Engineer: This site asks a binder to satisfy the backbone hydrogen bonds of an exposed strand edge while also covering hydrophobic side chains that lie among charged ones. The target is the hydrogenase maturation factor HypA from Chloroflexota.

Target sequence: MSLGRIFSTWYNGAMHELAITQHLLDLTLAHARAAQARKVTHLYLVIGQLSSIVDDSVQFYWEQIARGTLAADAQLHFRRVPAWLQCQGCGAETPLDAQADFRCPVCKSPAVQVVGGDEFRLESIEVE

The starting minibinder, 75 residues long: MRRIPVNETLFSPGAEFRAEHGGMSVEELEELLEEAERAEPEVDSGFYSENEVLRFKLFKLLAQQFFDRKRAEQQ

Co-folded model of the target and the binder:
């Protein structure tokens, strides 16, 4: 399996950001309508350090697909958050860096989890 | 002006890995891990960005964890 197959399998798909932005719009409108809002003014988004999502790409697709909706003029706010390595062996939580081998730096265990900043999520919206 | 909490995930590497690879056998996952190990020297060559390297290593971690869990389910 080539490196390109590994990267493209789940992380760098070409249509990924459009589909995610459509999901974001659907979610935003569902919550806005449930709140009986007439307009969505702000979205507060969190992008994890390990997310392949590019905020400029989300902004670009949003401007196209949000037209004619309650959210057409909404301002998108992106907050990038770090990811941490949590050791299942000793419980240590340590930041990631480019030289990470995904082993606990305290006990060298490979039994680790990535926690925090591995997601892209909608935190909240503001409405009128 | 009202702020409405949502707190919903639009994308998660773990969930995406499970959706793409959840049907793989233990043997298929083992093969995937072997391919990833063969690719790792190229990833560590300095050619790829910091985030690309981290995403590859996250892929390896998820694959290893899923393999271990699936193997344990067969015991």

How do they meet?

Analyst: The binder's two strands pair with the target's backbone between Phe120 and Val127. Its helices cover the target's N-terminal helix, including Trp10, and a patch formed by target Leu50, Phe102 and Val114. Every structure and outcome here is a model's prediction about the interface, with no laboratory measurement behind it.

Engineer: We'll call the best design so far the parent. What do R2H in the binder's first strand and E16I in its first helix do?

Analyst: The variant is predicted to bind more weakly, so the parent stays. Binder Arg2 hydrogen-bonds to the backbones of target Ala35 and Val127, while Glu16 only grazes the target. The variant cannot be placed reliably, so no contacts explain the loss.

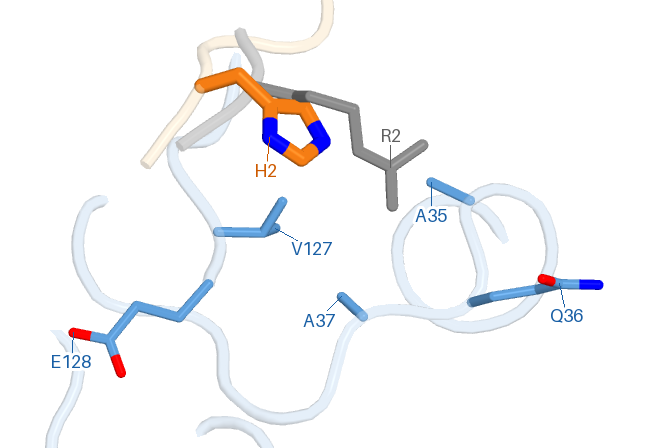
R2H is shown near target Ala35 and Val127, with the old side chain gray, the new one orange and target residues blue. Here and below, any dashes link polar atoms that lie close in one sampled model; only those that persist from model to model count as bonds in the text.

Engineer: What about P13L in the first helix, with K60I in the third?

Analyst: Predicted affinity rises, and this becomes the parent. Leu13 keeps proline's packing against target Trp10 and Asp118 and reaches target Leu50. The backbones of binder Leu13 and Gly14 now hydrogen-bond to Asp118. Proline has no amide hydrogen to donate, so replacing it plausibly helps. Position 60 has no lasting target contact before or after, but neither mutation is tested alone.

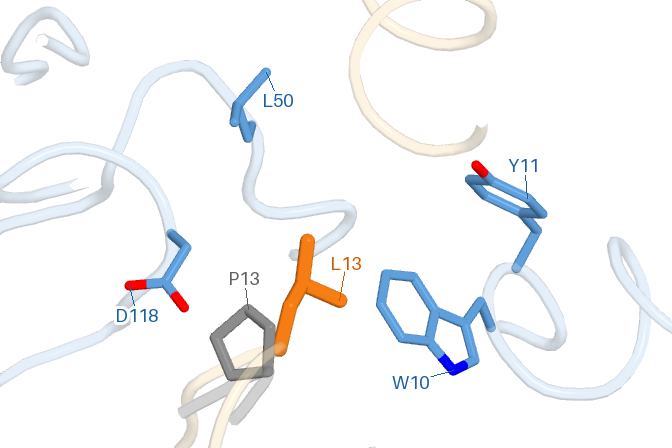
P13L is shown with target Trp10, Leu50 and Asp118.

Engineer: And A36F in the second helix, with R55L in the third?

Analyst: The pair is predicted to be deleterious and is dropped. Phe36 settles against target Ile6, but Leu55 retains only target Tyr11, giving up arginine's packing against target Leu50 and Ser52 and its hydrogen bond to the Leu50 backbone. Leucine may be too short for this spot, and its side chain cannot donate that bond.

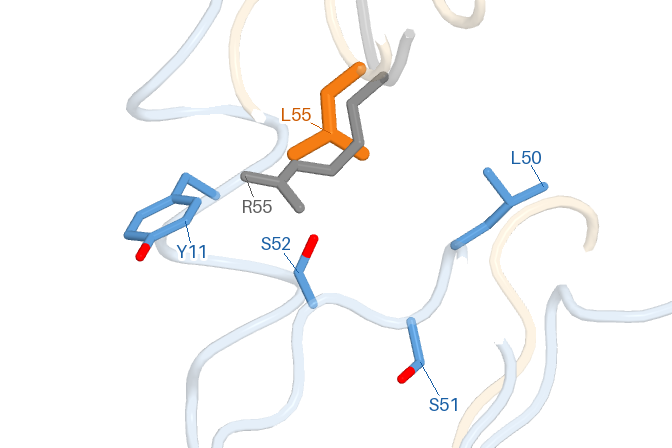
R55L is shown with target Tyr11, Leu50 and Ser52.

Engineer: How does R2I fare with A36L?

Analyst: Predicted affinity is about level, and the parent stays. Ile2 keeps the backbone pairing with target Val127 but loses arginine's other contacts, while Leu36 meets target Ile6, which alanine hardly reaches. These changes may cancel, or each may matter little.

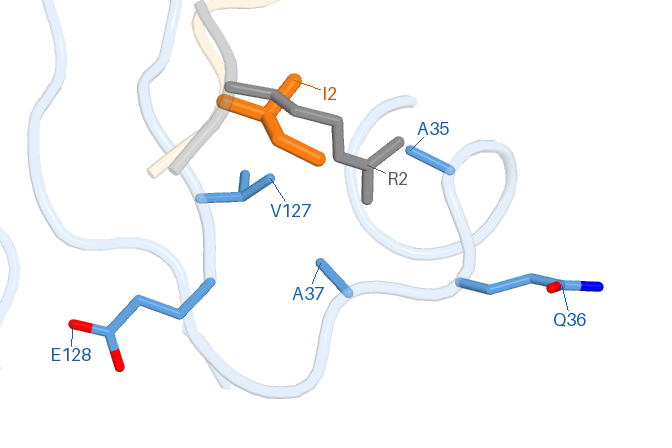
R2I appears beside target Ala35 and Val127.

Engineer: Suppose A36I comes with R55H.

Analyst: Predicted affinity falls, so neither is kept. Ile36 touches target Ile6. His55 preserves the hydrogen bond to target Leu50 but trades packing there for target Phe7. Elsewhere, binder Phe17 leaves target Trp10. Both replacements of Arg55 lose its packing against Leu50, hinting that its reach matters, though both come with a mutation at position 36.

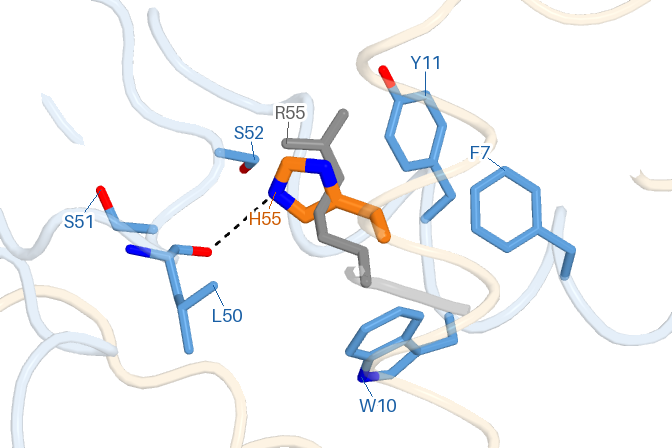
R55H is drawn among target Phe7, Tyr11, Leu50 and Ser52.

Engineer: What happens with E16D in the first helix and L32F in the second?

Analyst: This variant is predicted to bind more weakly and is set aside. Asp16, like glutamate, only brushes target His16, and Phe32 adds packing against target Ile6 where leucine has no stable contact. The contacts do not explain the decline.

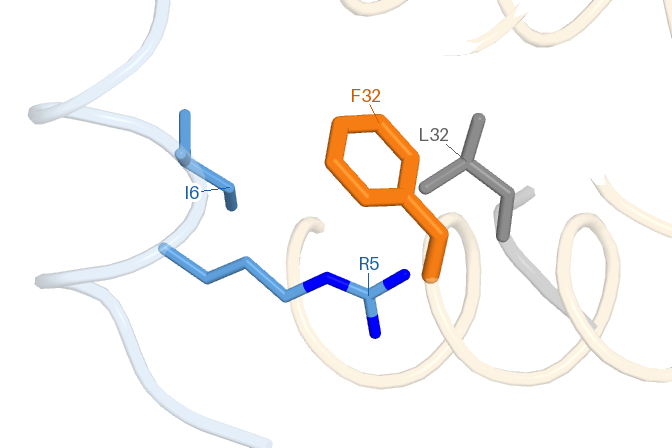
L32F is shown beside target Arg5 and Ile6.

Engineer: And L10I in the second strand, with F17Y in the first helix?

Analyst: Predicted affinity decreases, and the parent stands. Ile10 keeps leucine's contacts and adds target Ile20 and Leu122. However, Tyr17 loses phenylalanine's packing against target Trp10, and binder Leu13 and Gly14 lose hydrogen bonds to target Asp118. Disturbing the first helix may cost more than the strand gains.

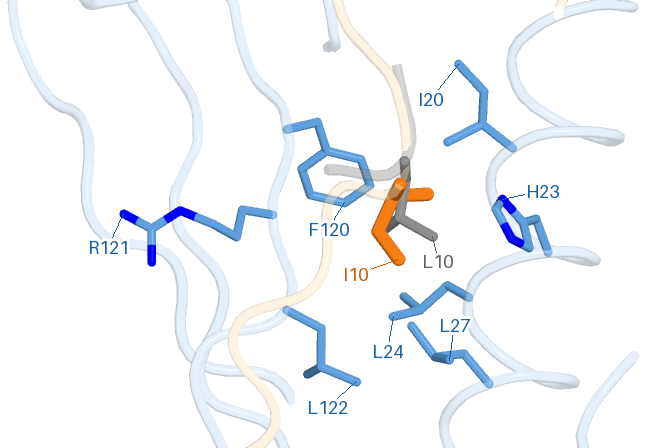
L10I is shown with target Ile20, His23, Leu24, Phe120 and Leu122.

Engineer: What of T9V in the second strand, with F59K in the third helix?

Analyst: The variant is predicted to bind more tightly, and both mutations carry forward. Val9 still rests against target Glu119, without threonine's hydrogen bond. Lys59 gives up target Ile6 but stays against target Trp10 and hydrogen-bonds to its backbone. Binder His21 and Leu32 also engage Trp10, as Leu13 leaves it. Valine suits a strand, and lysine can lay its carbon chain along a ring while its amine reaches a carbonyl, so either could contribute.

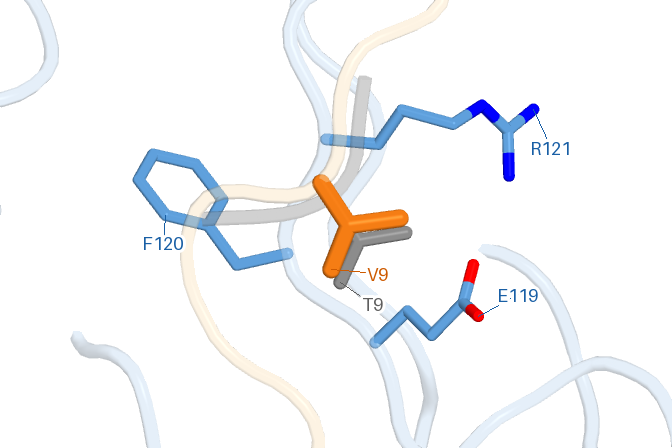
T9V appears with target Glu119, Phe120 and Arg121.

Engineer: What does R2I do alone on this parent?

Analyst: It is predicted to be neutral and is not adopted. The hydrogen bond to target Ala35 and the packing against target Val127 go, while backbone pairing with Val127 remains. That suggests the main chain does the useful work here.

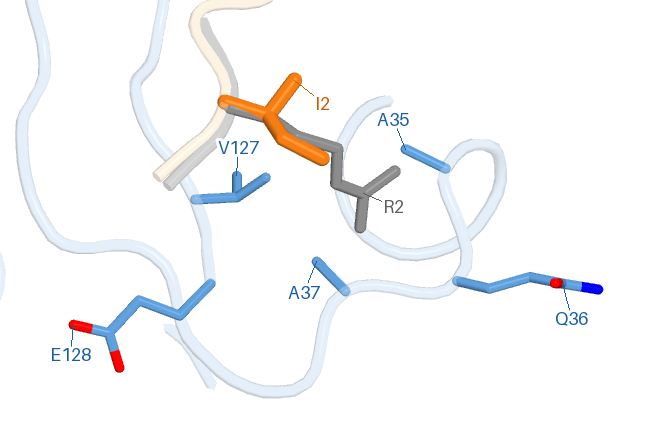
R2I is drawn with target Ala35, Val127 and Glu128.

Engineer: And L58F alone, in the third helix?

Analyst: Predicted affinity increases, making this the new parent. Leu58 contacts target Phe102 and Val114; Phe58 holds both and also reaches target Leu50. The larger ring probably fills this hydrophobic patch better. Elsewhere, binder Phe11 gains target Ile53 and binder Leu54 leaves Leu50, but the net benefit traces to a single mutation.

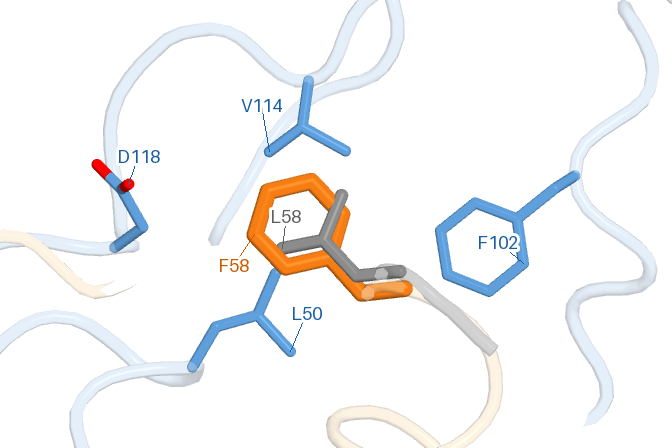
L58F is shown among target Leu50, Phe102 and Val114.

Engineer: How about F58Y together with R2I?

Analyst: Predicted affinity hardly moves, so Phe58 and Arg2 stay. Tyr58 keeps the ring's packing and adds a hydrogen bond to target Asp118, while Ile2 again retains only backbone pairing. The new bond may merely repay the cost of taking the hydroxyl and carboxylate away from water.

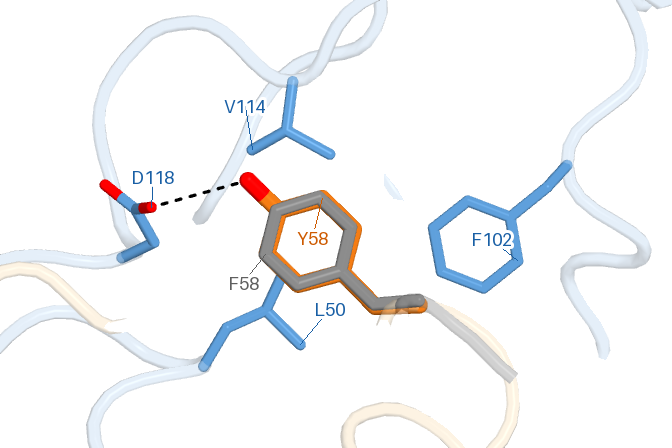
F58Y is shown with target Leu50, Phe102, Val114 and Asp118.

Engineer: What if R2E is paired with E8Y in the second strand?

Analyst: The combination is predicted to be neutral, leaving the parent in place. Glu2 holds the backbone bond to target Val127 despite the reversed charge. Tyr8 keeps glutamate's contacts with target Leu27 and Leu122 and adds packing and a hydrogen bond at target His23, with no evident net benefit.

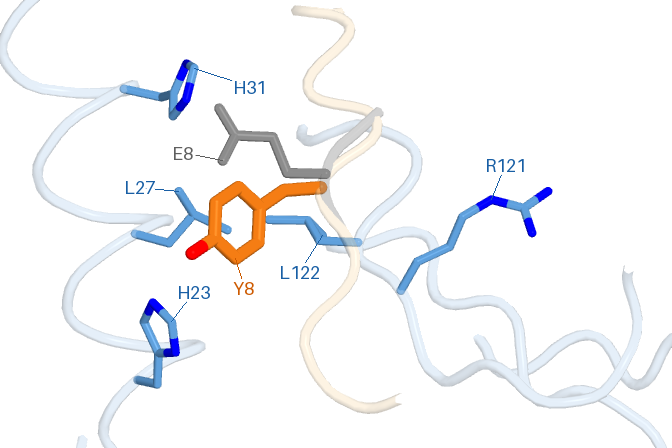
E8Y appears near target His23, Leu27 and Leu122.

Engineer: And R3H in the first strand, with F58L?

Analyst: Predicted affinity falls, and both are discarded. His3 still touches target Ser124 but loses arginine's hydrogen bond to it and its packing against target Tyr44 and Glu126. Leu58 no longer reaches target Leu50. Undoing L58F could account for the fall by itself, so the cost of His3 is uncertain.

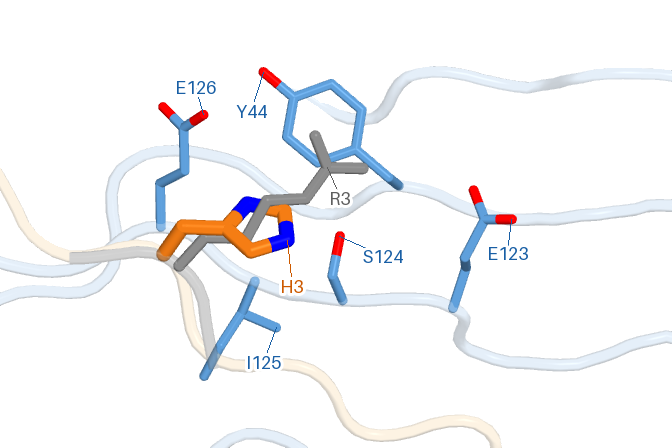
R3H is drawn with target Tyr44, Ser124 and Glu126.

Engineer: What do L13N and K59W do together?

Analyst: They are predicted to be deleterious, and the parent is retained. Asn13 keeps the backbone pairing with target Asp118 and adds hydrogen bonds to target Ser52. Trp59 lies against target Thr9, abandoning lysine's hold on target Trp10, and binder Phe17, Leu32 and Ala36 lose Trp10 too. Loosening that cluster plausibly outweighs the new polar contacts.

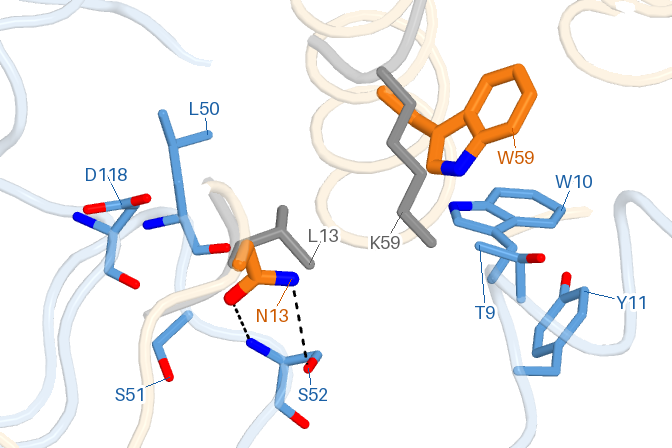
L13N and K59W are shown with target Thr9, Trp10, Ser52 and Asp118.

Engineer: How do N7E and F11L fare, both in the second strand?

Analyst: Predicted affinity is essentially unchanged, and neither is kept. Glu7 forms a salt bridge with target Arg121 but sits near target Glu123, so attraction and repulsion may offset each other. Leu11 swaps target Ser51 for His16 while keeping target Ile20 and Ile53. Backbone pairing survives at both positions.

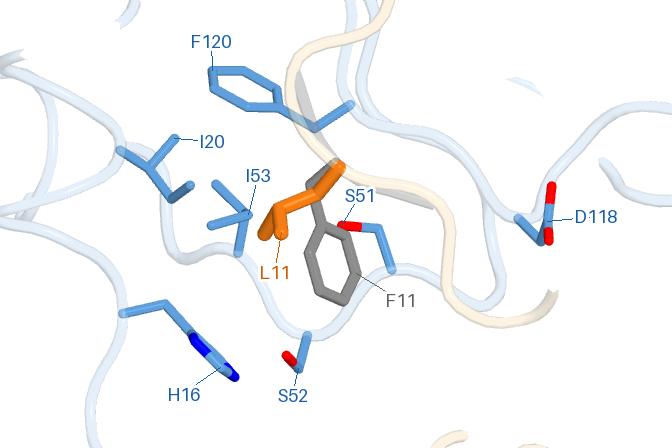
F11L is shown among target His16, Ile20, Ser51 and Ile53.

Engineer: What about R2Y by itself?

Analyst: It is predicted to be neutral, so Arg2 remains. Tyr2 keeps both packing and backbone pairing with target Val127 and loses the hydrogen bond to target Ala35, which again looks dispensable.

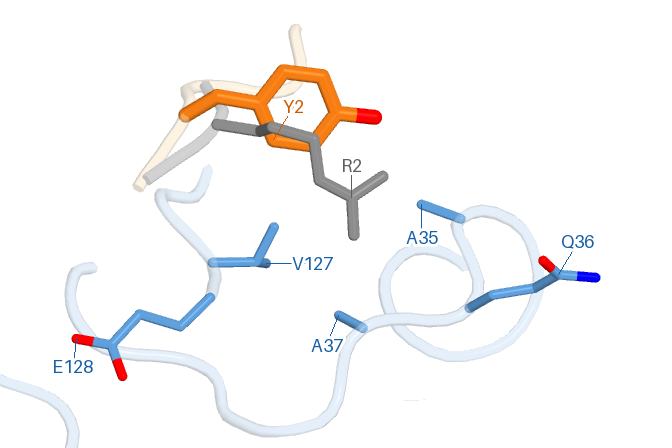
R2Y appears beside target Ala35 and Val127.

Engineer: And E42V in the second helix, with L61R in the third?

Analyst: The variant is predicted to bind more weakly and is dropped. Position 42 shifts from target Leu3 to Phe7. Arg61 keeps leucine's packing against target Phe102 and Val112 and hydrogen-bonds to the backbones of target Pro110 and Val112, while binder Gln65 loses its own bond to Val112. Arginine may displace an existing donor and bring charge to a nonpolar patch, but Val42 could also be responsible.

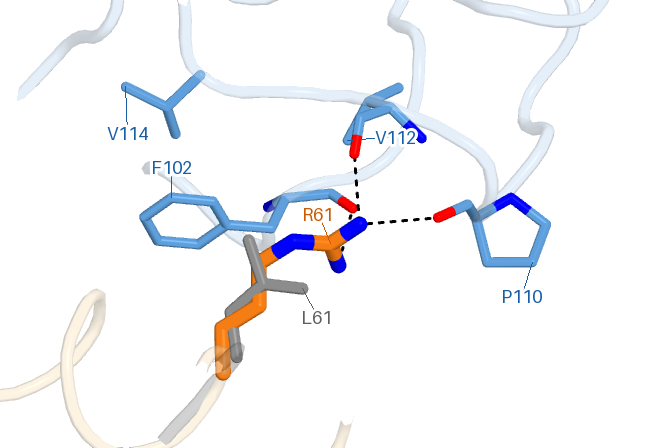
L61R is drawn with target Phe102, Pro110 and Val112.

Engineer: Which design is best overall?

Analyst: The one carrying T9V, P13L, L58F, F59K and K60I. It is predicted to bind far more tightly than the start, and its interface is modelled with confidence.

Its sequence: MRRIPVNEVLFSLGAEFRAEHGGMSVEELEELLEEAERAEPEVDSGFYSENEVLRFKFKILLAQQFFDRKRAEQQ

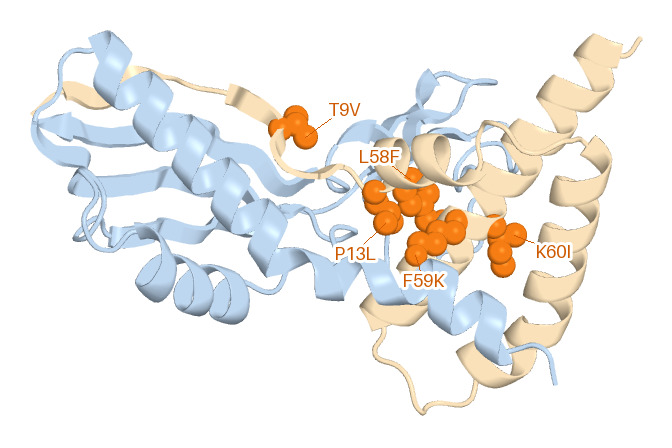
The whole final complex is shown with the target pale blue, the binder pale orange and side chains that differ from the start as orange spheres.

Engineer: So what does this target want from a binder?

Analyst: The predictions favor backbone pairing from binder positions 2 to 11 along the target's strand edge, extended to target Asp118 by a non-proline residue at 13, here leucine. Binder Ile4, Val6, Leu10 and Phe11 supply hydrophobic packing alongside it. Position 2 appears to tolerate isoleucine, tyrosine and glutamate, though histidine remains in doubt.

In the helices, the clearest preference is an aromatic ring at 58 spanning target Leu50, Phe102 and Val114. With less certainty, since the mutations come in pairs, the predictions favor Phe17 and Lys59 around target Trp10, valine at 9, a long arginine at 55 and leucine at 61. They disfavor variants that pull the binder away from Trp10 or shorten the side chain at 55 or 58, and they give little reason to trade established packing for extra side-chain hydrogen bonds.